User: One isoleucine on this cutinase stands out: it sits on a surface helix, greasy and exposed, and several side chains of a small designed binder crowd around it. I'd like to learn what makes a binder better here, one change at a time. These are the sequences I'm starting from.
Target, cutinase from Sordariomyceta: MLLNSVILLALAHHAFASPIQPRQSFTGDTENGLSGPCKSYTVIFARGTTESGNVGTVAGPPFFQALASRVGNGNLAVQGVDYPADIAGFLAGGDATGSKTMASLVQQAMTQCPSSKVVMSGYSQGGQLVHNAAAQLPASVTANVAAAVIFGDPDNGTAVQGVPAARTDIICHAGDNICQHGDLILLPHLTYGQDAGAAADFVVSVTT
Starting binder, 67 residues: MSITDEEFEGMTPEERVEALEEMLKENPFLVLDPSFSDSEEGRAARELLYSKYPEDEEVVEEELRKQ

Computed backbone of the complex, before any changes:
């Protein structure tokens, strides 16, 4: 009875010390979900120019939270693309090394977690990385990408190579100069967190 | 969204770095606009950008030279 009471108190303290932590709520700027267990959904996400971490703050985290809400937090893994996210990369049509890294992460996700629905996603320059990565992947790989989702796409008007149009969502706000192939950051480019719900609905609709 | 030269000049060095970091997070491409980049704020923004993103110095300076 005393031993059972001590065990219950220890378990209770560990339960209070280990409740669901903020990092499983997808609120941070860094996600390395491919280092963890396989999940039903995996998002490989590339952030925009000068954003922090590997998933940034503008579009990534709102999208992950919306998707996690629909599929369950325990059913979504997110992996950010580690790349410089510099102006030079944007002006070159997307960072070349980052594009290669994104392609490798997509293949890693499919090999490591063969039952996972793999989503390629990006914001701003990260959208250029999605296009470039898809162009580097074998057609057999891109045909199995569950969805491609791009916010504020500098390559708006071009298909994500090898990913069916029915599973591609290129989200561009009216007045977003980036989506018109310019380089001006206007207010419509900064508000893609507003589209998180619709983007998540799209992913669910094309994967169920 | 840049601040005026008067607002920038009234800041402490620490306040200037914070304002430039926030501006570069929100609108890094402003450094490609010659009217901004030729200002005191613009020169300071470019210095900060290049310290964080060394590959940008050659590219940004060349784009500004073309204009």
């Amino acid at each position: 009875m005393l031993l059972n009471s001590v065990i219950l108190l220890a378990l209770a303290h560990h339960a209070f010390a280990s409740p669901i932590q903020p990092r499983q709520s997808f609120t941070g700027d860094t996600e390395n979900g491919l280092s963890g267990p396989c999940k039903s959904y995996t998002v490989i996400f590339a952030r925009g120019t000068t954003e922090s971490g590997n998933v940034g703050t503008v579009a990534g985290p709102p999208f992950f939270q919306a998707l996690a809400s629909r599929v369950g937090n325990g059913n979504l893994a997110v992996q950010g693309v580690d790349y410089p996210a510099d102006i030079a990369g944007f002006l070159a049509g997307g960072d070349a090394t980052g594009s290669k890294t994104m392609a490798s992460l997509v293949q890693q996700a499919m090999t490591q977690c063969p039952s996972s629905k793999v989503v390629m996603s990006g914001y701003s320059q990260g959208g250029q990385l999605v296009h470039n990565a898809a162009a580097q992947l074998p057609a057999s790989v891109t045909a199995n990408v569950a969805a491609a989702v791009i916010f504020g796409d500098p390559d708006n008007g071009t298909a994500v190579q090898g990913v069916p149009a029915a599973r591609t969502d290129i989200i561009c706000h009216a007045g977003d100069n980036i989506c018109q192939h310019g380089d001006l950051i206007l207010l419509p480019h900064l508000t893609y967190g507003q589209d998180a719900g619709a983007a998540a609905d799209f992913v669910v609709s094309v994967t169920t | 969204m840049s601040i005026t030269d008067e607002e920038f000049e009234g800041m402490t060095p620490e306040e200037r770095v914070e304002a430039l970091e926030e501006m570069l997070k929100e609108n890094p491409f402003l450094v490609l606009d010659p009217s901004f980049s030729d200002s005191e704020e613009g020169r300071a923004a470019r210095e900060l950008l290049y310290s964080k993103y060394p590959e940008d110095e050659e590219v940004v300076e060349e784009e500004l030279r073309k204009q």

Model: That isoleucine is the target's I87. In the starting model the binder's P28, F29, L49, D56 and V60 all meet it. Polar loops flank it, with T49 and T50 on one side and D183 and I185 on another. Bear in mind that every structure and every verdict here is computed; nobody has measured binding.

User: First step: E26->W. The binder's E26 is on helix 2 and only grazes the target's I185 and L190. Does E26->W favour binding or disfavour it?

Model: Favours it, and by a large margin in the predictions. W26 packs against the target's V58 and L190, while the neighbouring N27 loses its hydrogen bond to the backbone of I185. The likely reason is that a large aromatic ring covers greasy surface that the glutamate left mostly alone. W26 joins the parent sequence.

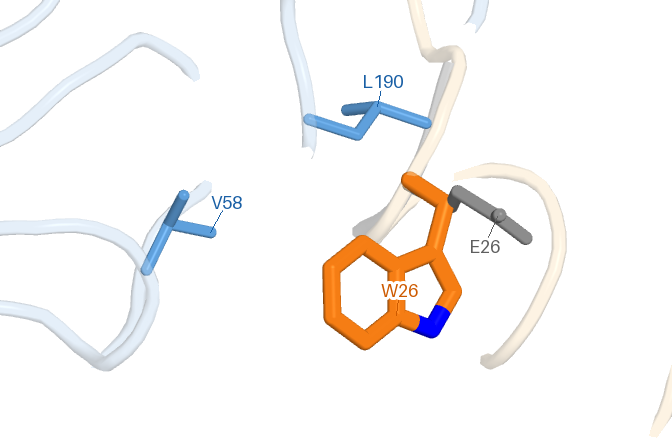
Close-up of E26->W, with the old side chain in gray, the new one in orange and the target's V58 and L190 in blue. Each close-up shows one of several predicted models, with close polar atoms joined by dashes; the text follows the consensus of the predictions, so the two can differ.

User: Next, K52->L, on helix 5. K52 has no steady contact with the target. Can you tell me whether K52->L improves or worsens binding to the target?

Model: Neither; it looks neutral in the predictions. L52 has no steady target contact either, which fits a position that plays little direct part in the interface. The parent sequence stays as it is, with K52.

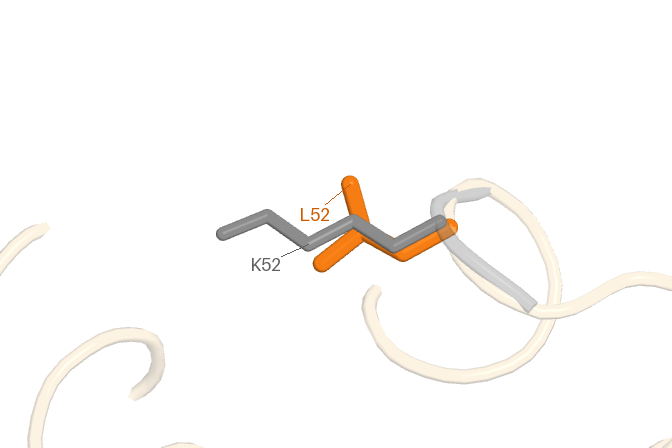
Close-up of K52->L, where no target residue is close enough to be drawn.

User: Now three together: K25->E + K52->L + E63->R. K25, on helix 2, lightly touches the target's T50 and T57; K52 touches nothing steadily; E63, on helix 6, just reaches L91. Does this variant bind the target less well than the parent sequence?

Model: No, it is predicted to bind better, by a plain margin. R63 now forms a salt bridge with the target's D183, and E25 makes a hydrogen bond to T50 through its backbone. Nearby, P28 also packs on I185 and L32 on D183. Swapping a negative side chain for a positive one near an aspartate probably helps, but the three changes aren't separated. K52->L alone was neutral, so it is the least likely source of the gain. All three are carried forward.

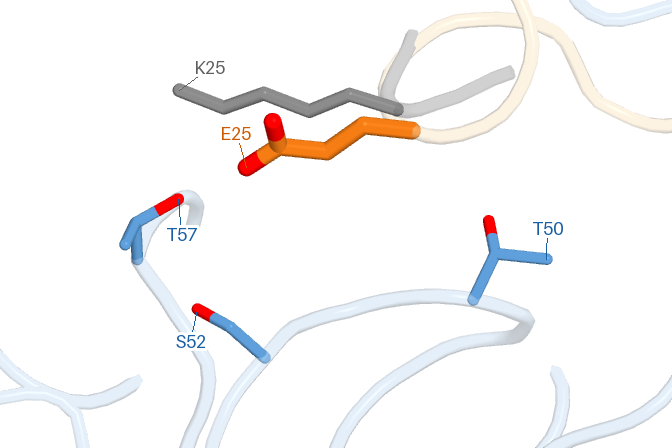
Close-up of K25->E, with the target's T50, S52 and T57.

User: From that parent sequence, E25->D + L49->F + E55->Y. E25 has its backbone bond to T50, L49 on helix 5 packs on I87, and E55 on helix 6 sits near the target's D86, negative beside negative. Say what this does to the interaction with the target.

Model: It loosens the interaction, by a large margin in the predictions. The model no longer places the binder with any confidence, so there are no new contacts to read. One possible cause is the bulkier ring at 49, where leucine already fits against I87, but nothing here isolates it. The parent sequence is unchanged.

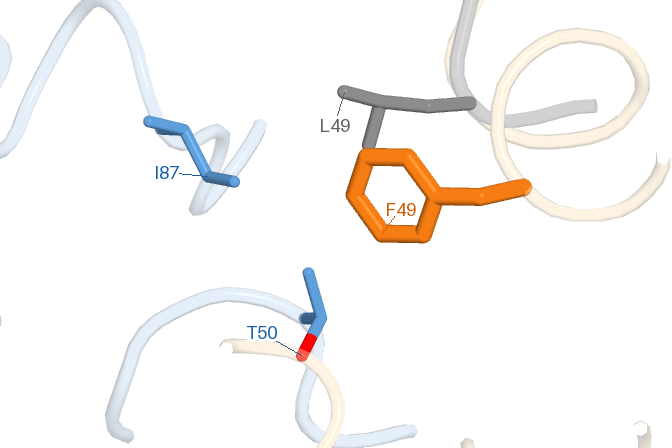
Close-up of L49->F, with the target's T50 and I87.

User: Then P28->H + Y53->F + D56->E. P28, at helix 3, packs on T49, T50, I87 and I185. Y53, in a loop, packs on T50 and D86. D56, on helix 6, lies close to like-charged D86, yet its side chain hydrogen-bonds to the backbone of I87 and A88. Does the trio favour binding or disfavour it?

Model: Disfavours it, strongly, according to the predictions. The binder settles in a different pose: H28 and E56 have no steady target contact, and F53 merely brushes L186. A plausible factor is the loss of D56's hydrogen bonds, since glutamate keeps the charge but is longer. The blame can't be divided among the three, and the parent sequence stands.

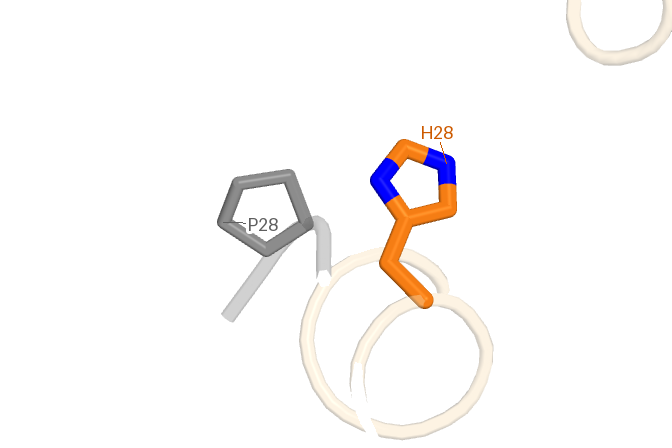
Close-up of P28->H, with the old binder laid onto the new pose and no target residue close enough to be drawn.

User: What about W26->E + E41->V + E55->G? W26 packs on V58 and L190, E41 on helix 5 has no steady contact, and E55 is still near D86. Can you tell me whether this improves or worsens binding to the target?

Model: It improves it, plainly, in the predictions. E26 still packs on L190 but no longer on V58, V41 touches nothing steadily, and G55 comes only lightly near A88. Removing E55's negative charge from beside D86 may be what helps, though the changes come as a set. All three enter the parent sequence, so position 26 is glutamate again.

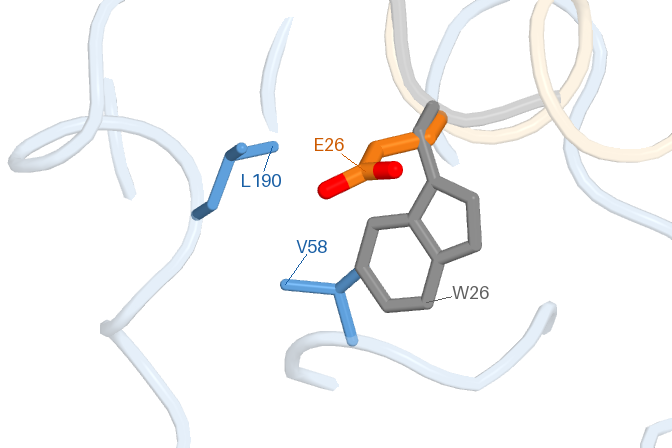
Close-up of W26->E, with the target's V58 and L190.

User: On that new parent sequence, E25->R + F29->V + L32->M. E25 now bonds to S52 as well as making its backbone bond to T50. F29, on helix 3, packs on T49, I87, F90, I178, D183 and I185, and L32, on the same helix, packs on I87. Does the variant bind less well than the parent sequence?

Model: Yes, much less well, by prediction. No trustworthy pose remains. Valine is far smaller than phenylalanine and would probably leave much of that pocket unfilled, but the other two changes could contribute. Nothing is carried forward.

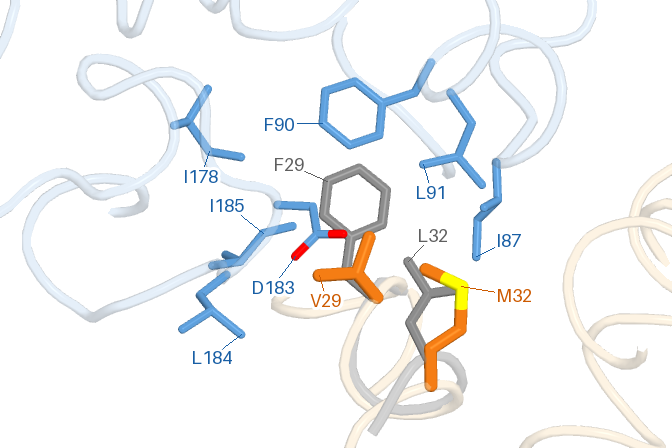
Close-up of F29->V + L32->M, with the target's I87, F90, L91, I178, D183, L184 and I185.

User: Next, L24->K + L32->F + V59->F. L24, on helix 2, makes a backbone hydrogen bond to T50; L32 packs on I87; V59, on helix 6, packs on A88. Say what this does to the interaction with the target.

Model: It loosens it, again by a large predicted margin, and the binder has no reliable placement. Two larger rings where smaller side chains already fit may crowd the contact with the target, though the cause can't be assigned to any one change. The parent sequence stays.

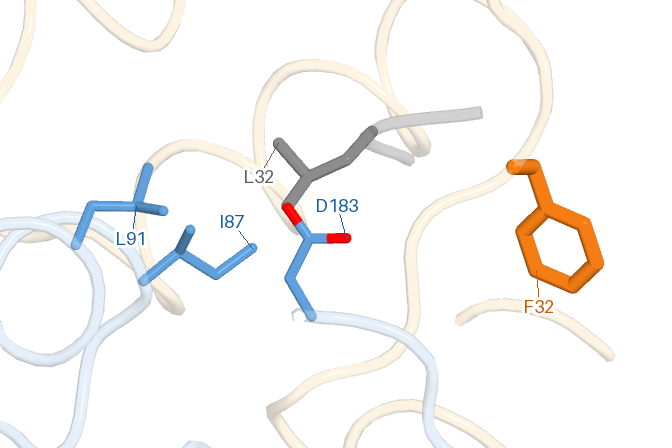
Close-up of L32->F, laid onto the earlier design's pose, with the target's I87, L91 and D183.

User: And L24->Q + E26->A + F29->A? L24 has its backbone bond to T50, E26 packs on L190, and F29 fills its broad pocket. Does this favour binding or disfavour it?

Model: Disfavours it, and the predicted loss is large. The pose can't be trusted, so the contacts are gone from view. Alanine at 29 removes the whole aromatic ring, a likely but unisolated cause. The parent sequence holds.

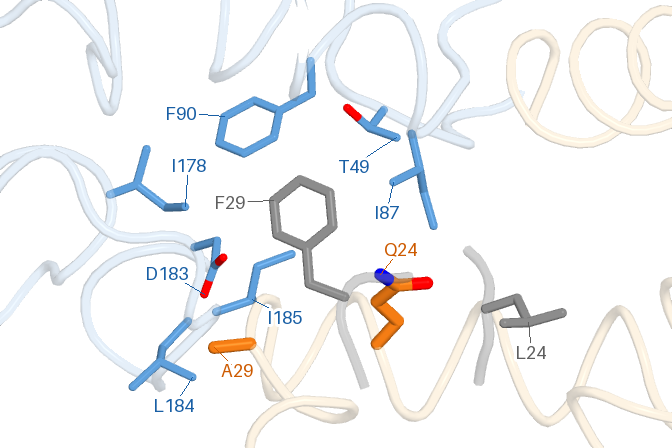
Close-up of F29->A + L24->Q, laid onto the earlier design's pose, with the target's T49, I87, F90, I178, D183, L184 and I185.

User: A single change now: E25->K. E25 has the backbone bond to T50 and a hydrogen bond to S52. Can you tell me whether it improves or worsens binding to the target?

Model: It worsens it, by a large predicted margin, and here the effect belongs to one residue. K25 only grazes T50, and both hydrogen bonds are lost. Lysine has no carboxylate to replace glutamate's, which probably matters next to S52. E25 stays in the parent sequence.

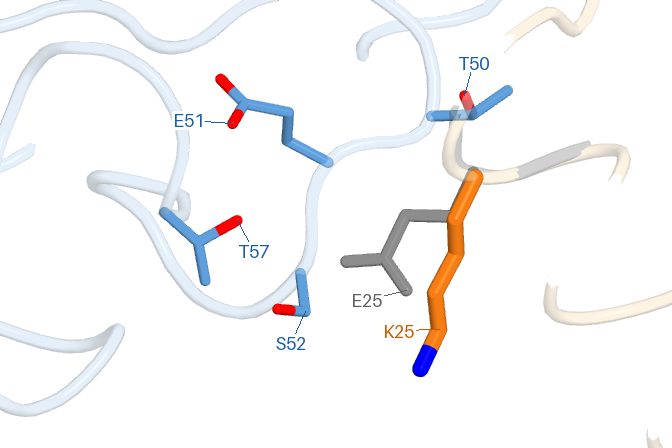
Close-up of E25->K, with the target's T50, E51, S52 and T57.

User: Now L24->T + E26->D + P28->F. L24 bonds to T50 through its backbone, E26 packs on L190, and P28 packs on T49, T50, I87 and I185. Does the variant bind less well than the parent sequence?

Model: Yes, far less well in the predictions, with no dependable pose. Phenylalanine is much bulkier than the proline it replaces and may not fit among those four residues, but the changes aren't separated. The parent sequence remains.

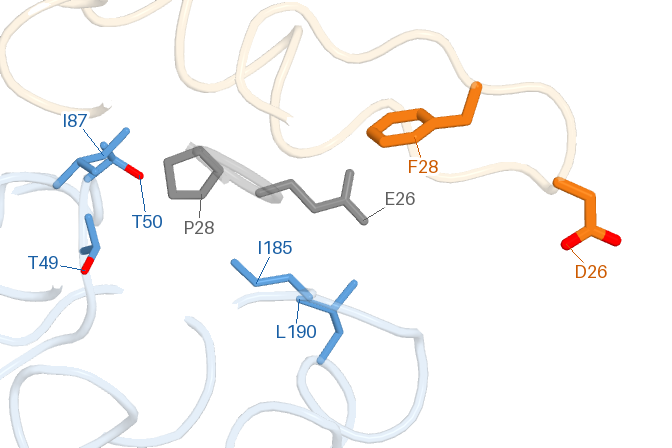
Close-up of P28->F + E26->D, laid onto the earlier design's pose, with the target's T49, T50, I87, I185 and L190.

User: Try E25->M + F29->W + L32->M. E25 holds T50 and S52, F29 fills the pocket, and L32 packs on I87. Say what this does to the interaction with the target.

Model: It loosens it, with another large predicted drop and no confident placement. Methionine can't supply the charged group that bonds to S52, which may be part of the story. Tryptophan keeps an aromatic ring at 29 but a larger one, so its share is unclear. The parent sequence is kept.

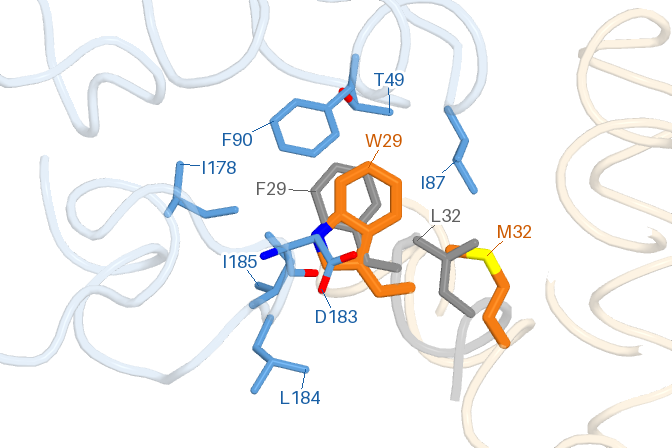
Close-up of F29->W + L32->M, with the target's T49, I87, F90, I178, D183, L184 and I185.

User: What of L24->N + E25->M + V59->T? L24 and E25 make their hydrogen bonds to T50 and S52, and V59 packs on A88. Does it favour binding or disfavour it?

Model: Disfavours it, heavily, by prediction, and the pose is lost. E25->M again removes the carboxylate, a probable contributor. L24's listed contact comes from its backbone, so it doesn't explain what a new side chain there would do. The parent sequence is unchanged.

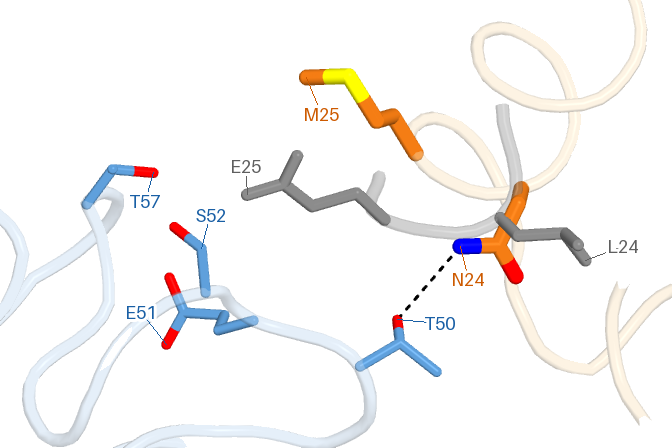
Close-up of E25->M + L24->N, with the target's T50, E51, S52 and T57.

User: Another single change: E26->Y. E26 packs on L190. Can you tell me whether it improves or worsens binding to the target?

Model: Neither; the predictions rate it about equal. Y26 packs on V58 as well as L190, yet the added contact brings no predicted gain. The contacts don't explain why. E26 stays in the parent sequence.

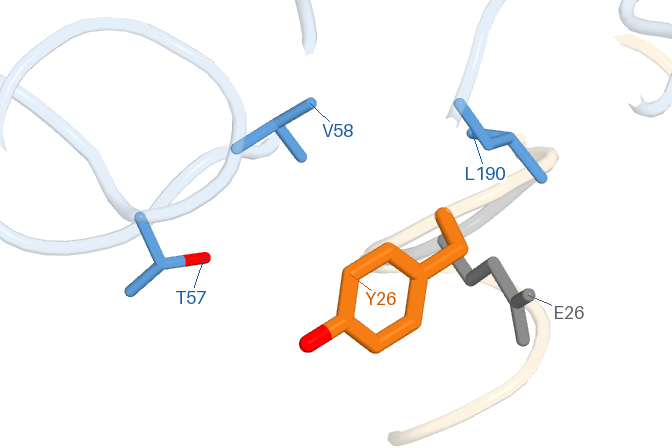
Close-up of E26->Y, with the target's T57, V58 and L190.

User: And E25->Y + L32->D + R63->M? E25 bonds to T50 and S52, L32 packs on I87, and R63 has its salt bridge to D183. Does the variant bind less well than the parent sequence?

Model: Yes, much less well, as modelled, with no pose to rely on. The set removes two charged side chains that have polar partners and puts a charge where leucine meets I87, so a loss is unsurprising, but the shares are unknown. The parent sequence stands.

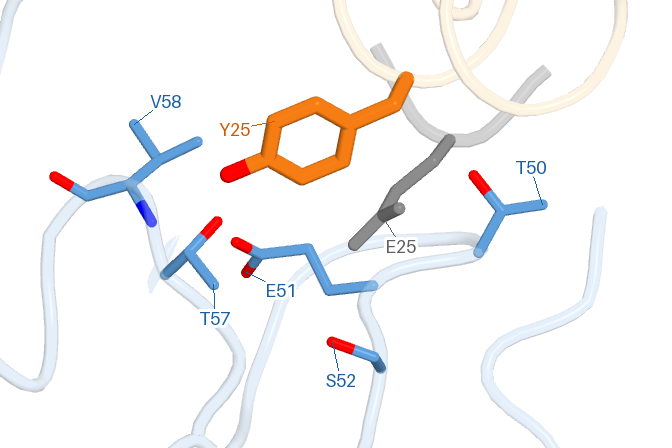
Close-up of E25->Y, laid onto the earlier design's pose, with the target's T50, E51, S52, T57 and V58.

User: So which sequence is the overall best, and what does this target want from a binder?

Model: The best is the parent sequence set by W26->E + E41->V + E55->G. It is predicted to be far better than the start, from which it differs by K25->E, E41->V, K52->L, E55->G and E63->R.
Final binder: MSITDEEFEGMTPEERVEALEEMLEENPFLVLDPSFSDSEVGRAARELLYSLYPGDEEVVEERLRKQ

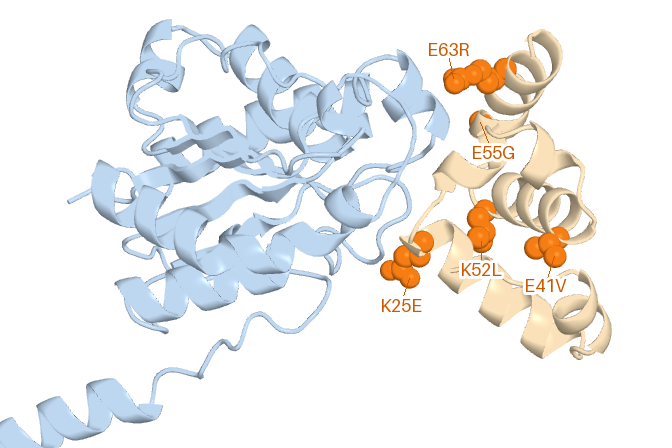
The whole final complex, with the target in pale blue, the binder in pale orange and the side chains that differ from the start as orange spheres.

User: And the lessons?

Model: The predictions favor a greasy centre with polar contacts around it. At the centre, keep F29 in its pocket, with P28, L32, L49 and V60 against I87 and V59 on A88. Valine, alanine and tryptophan at 29 all appear in failed sets, as do all replacements tried at 28, 32, 49 and 59, though never alone. V60 is untested.

Around the edge, the clearest lesson is glutamate at 25: lysine fails there by itself, and aspartate, arginine, methionine and tyrosine fail in company. An arginine at 63 suits D183. Keep D56 for its bonds to the backbone of I87 and A88, and Y53 beside it, though both were tested only together. Leave L24 alone too, with the reason open.

Position 26 is tolerant: glutamate and tyrosine rate alike in the final setting, and tryptophan helped the starting one. Position 52 looks free. Avoid extra negative charge near D86, a cautious lesson, since E55->G came with two other changes.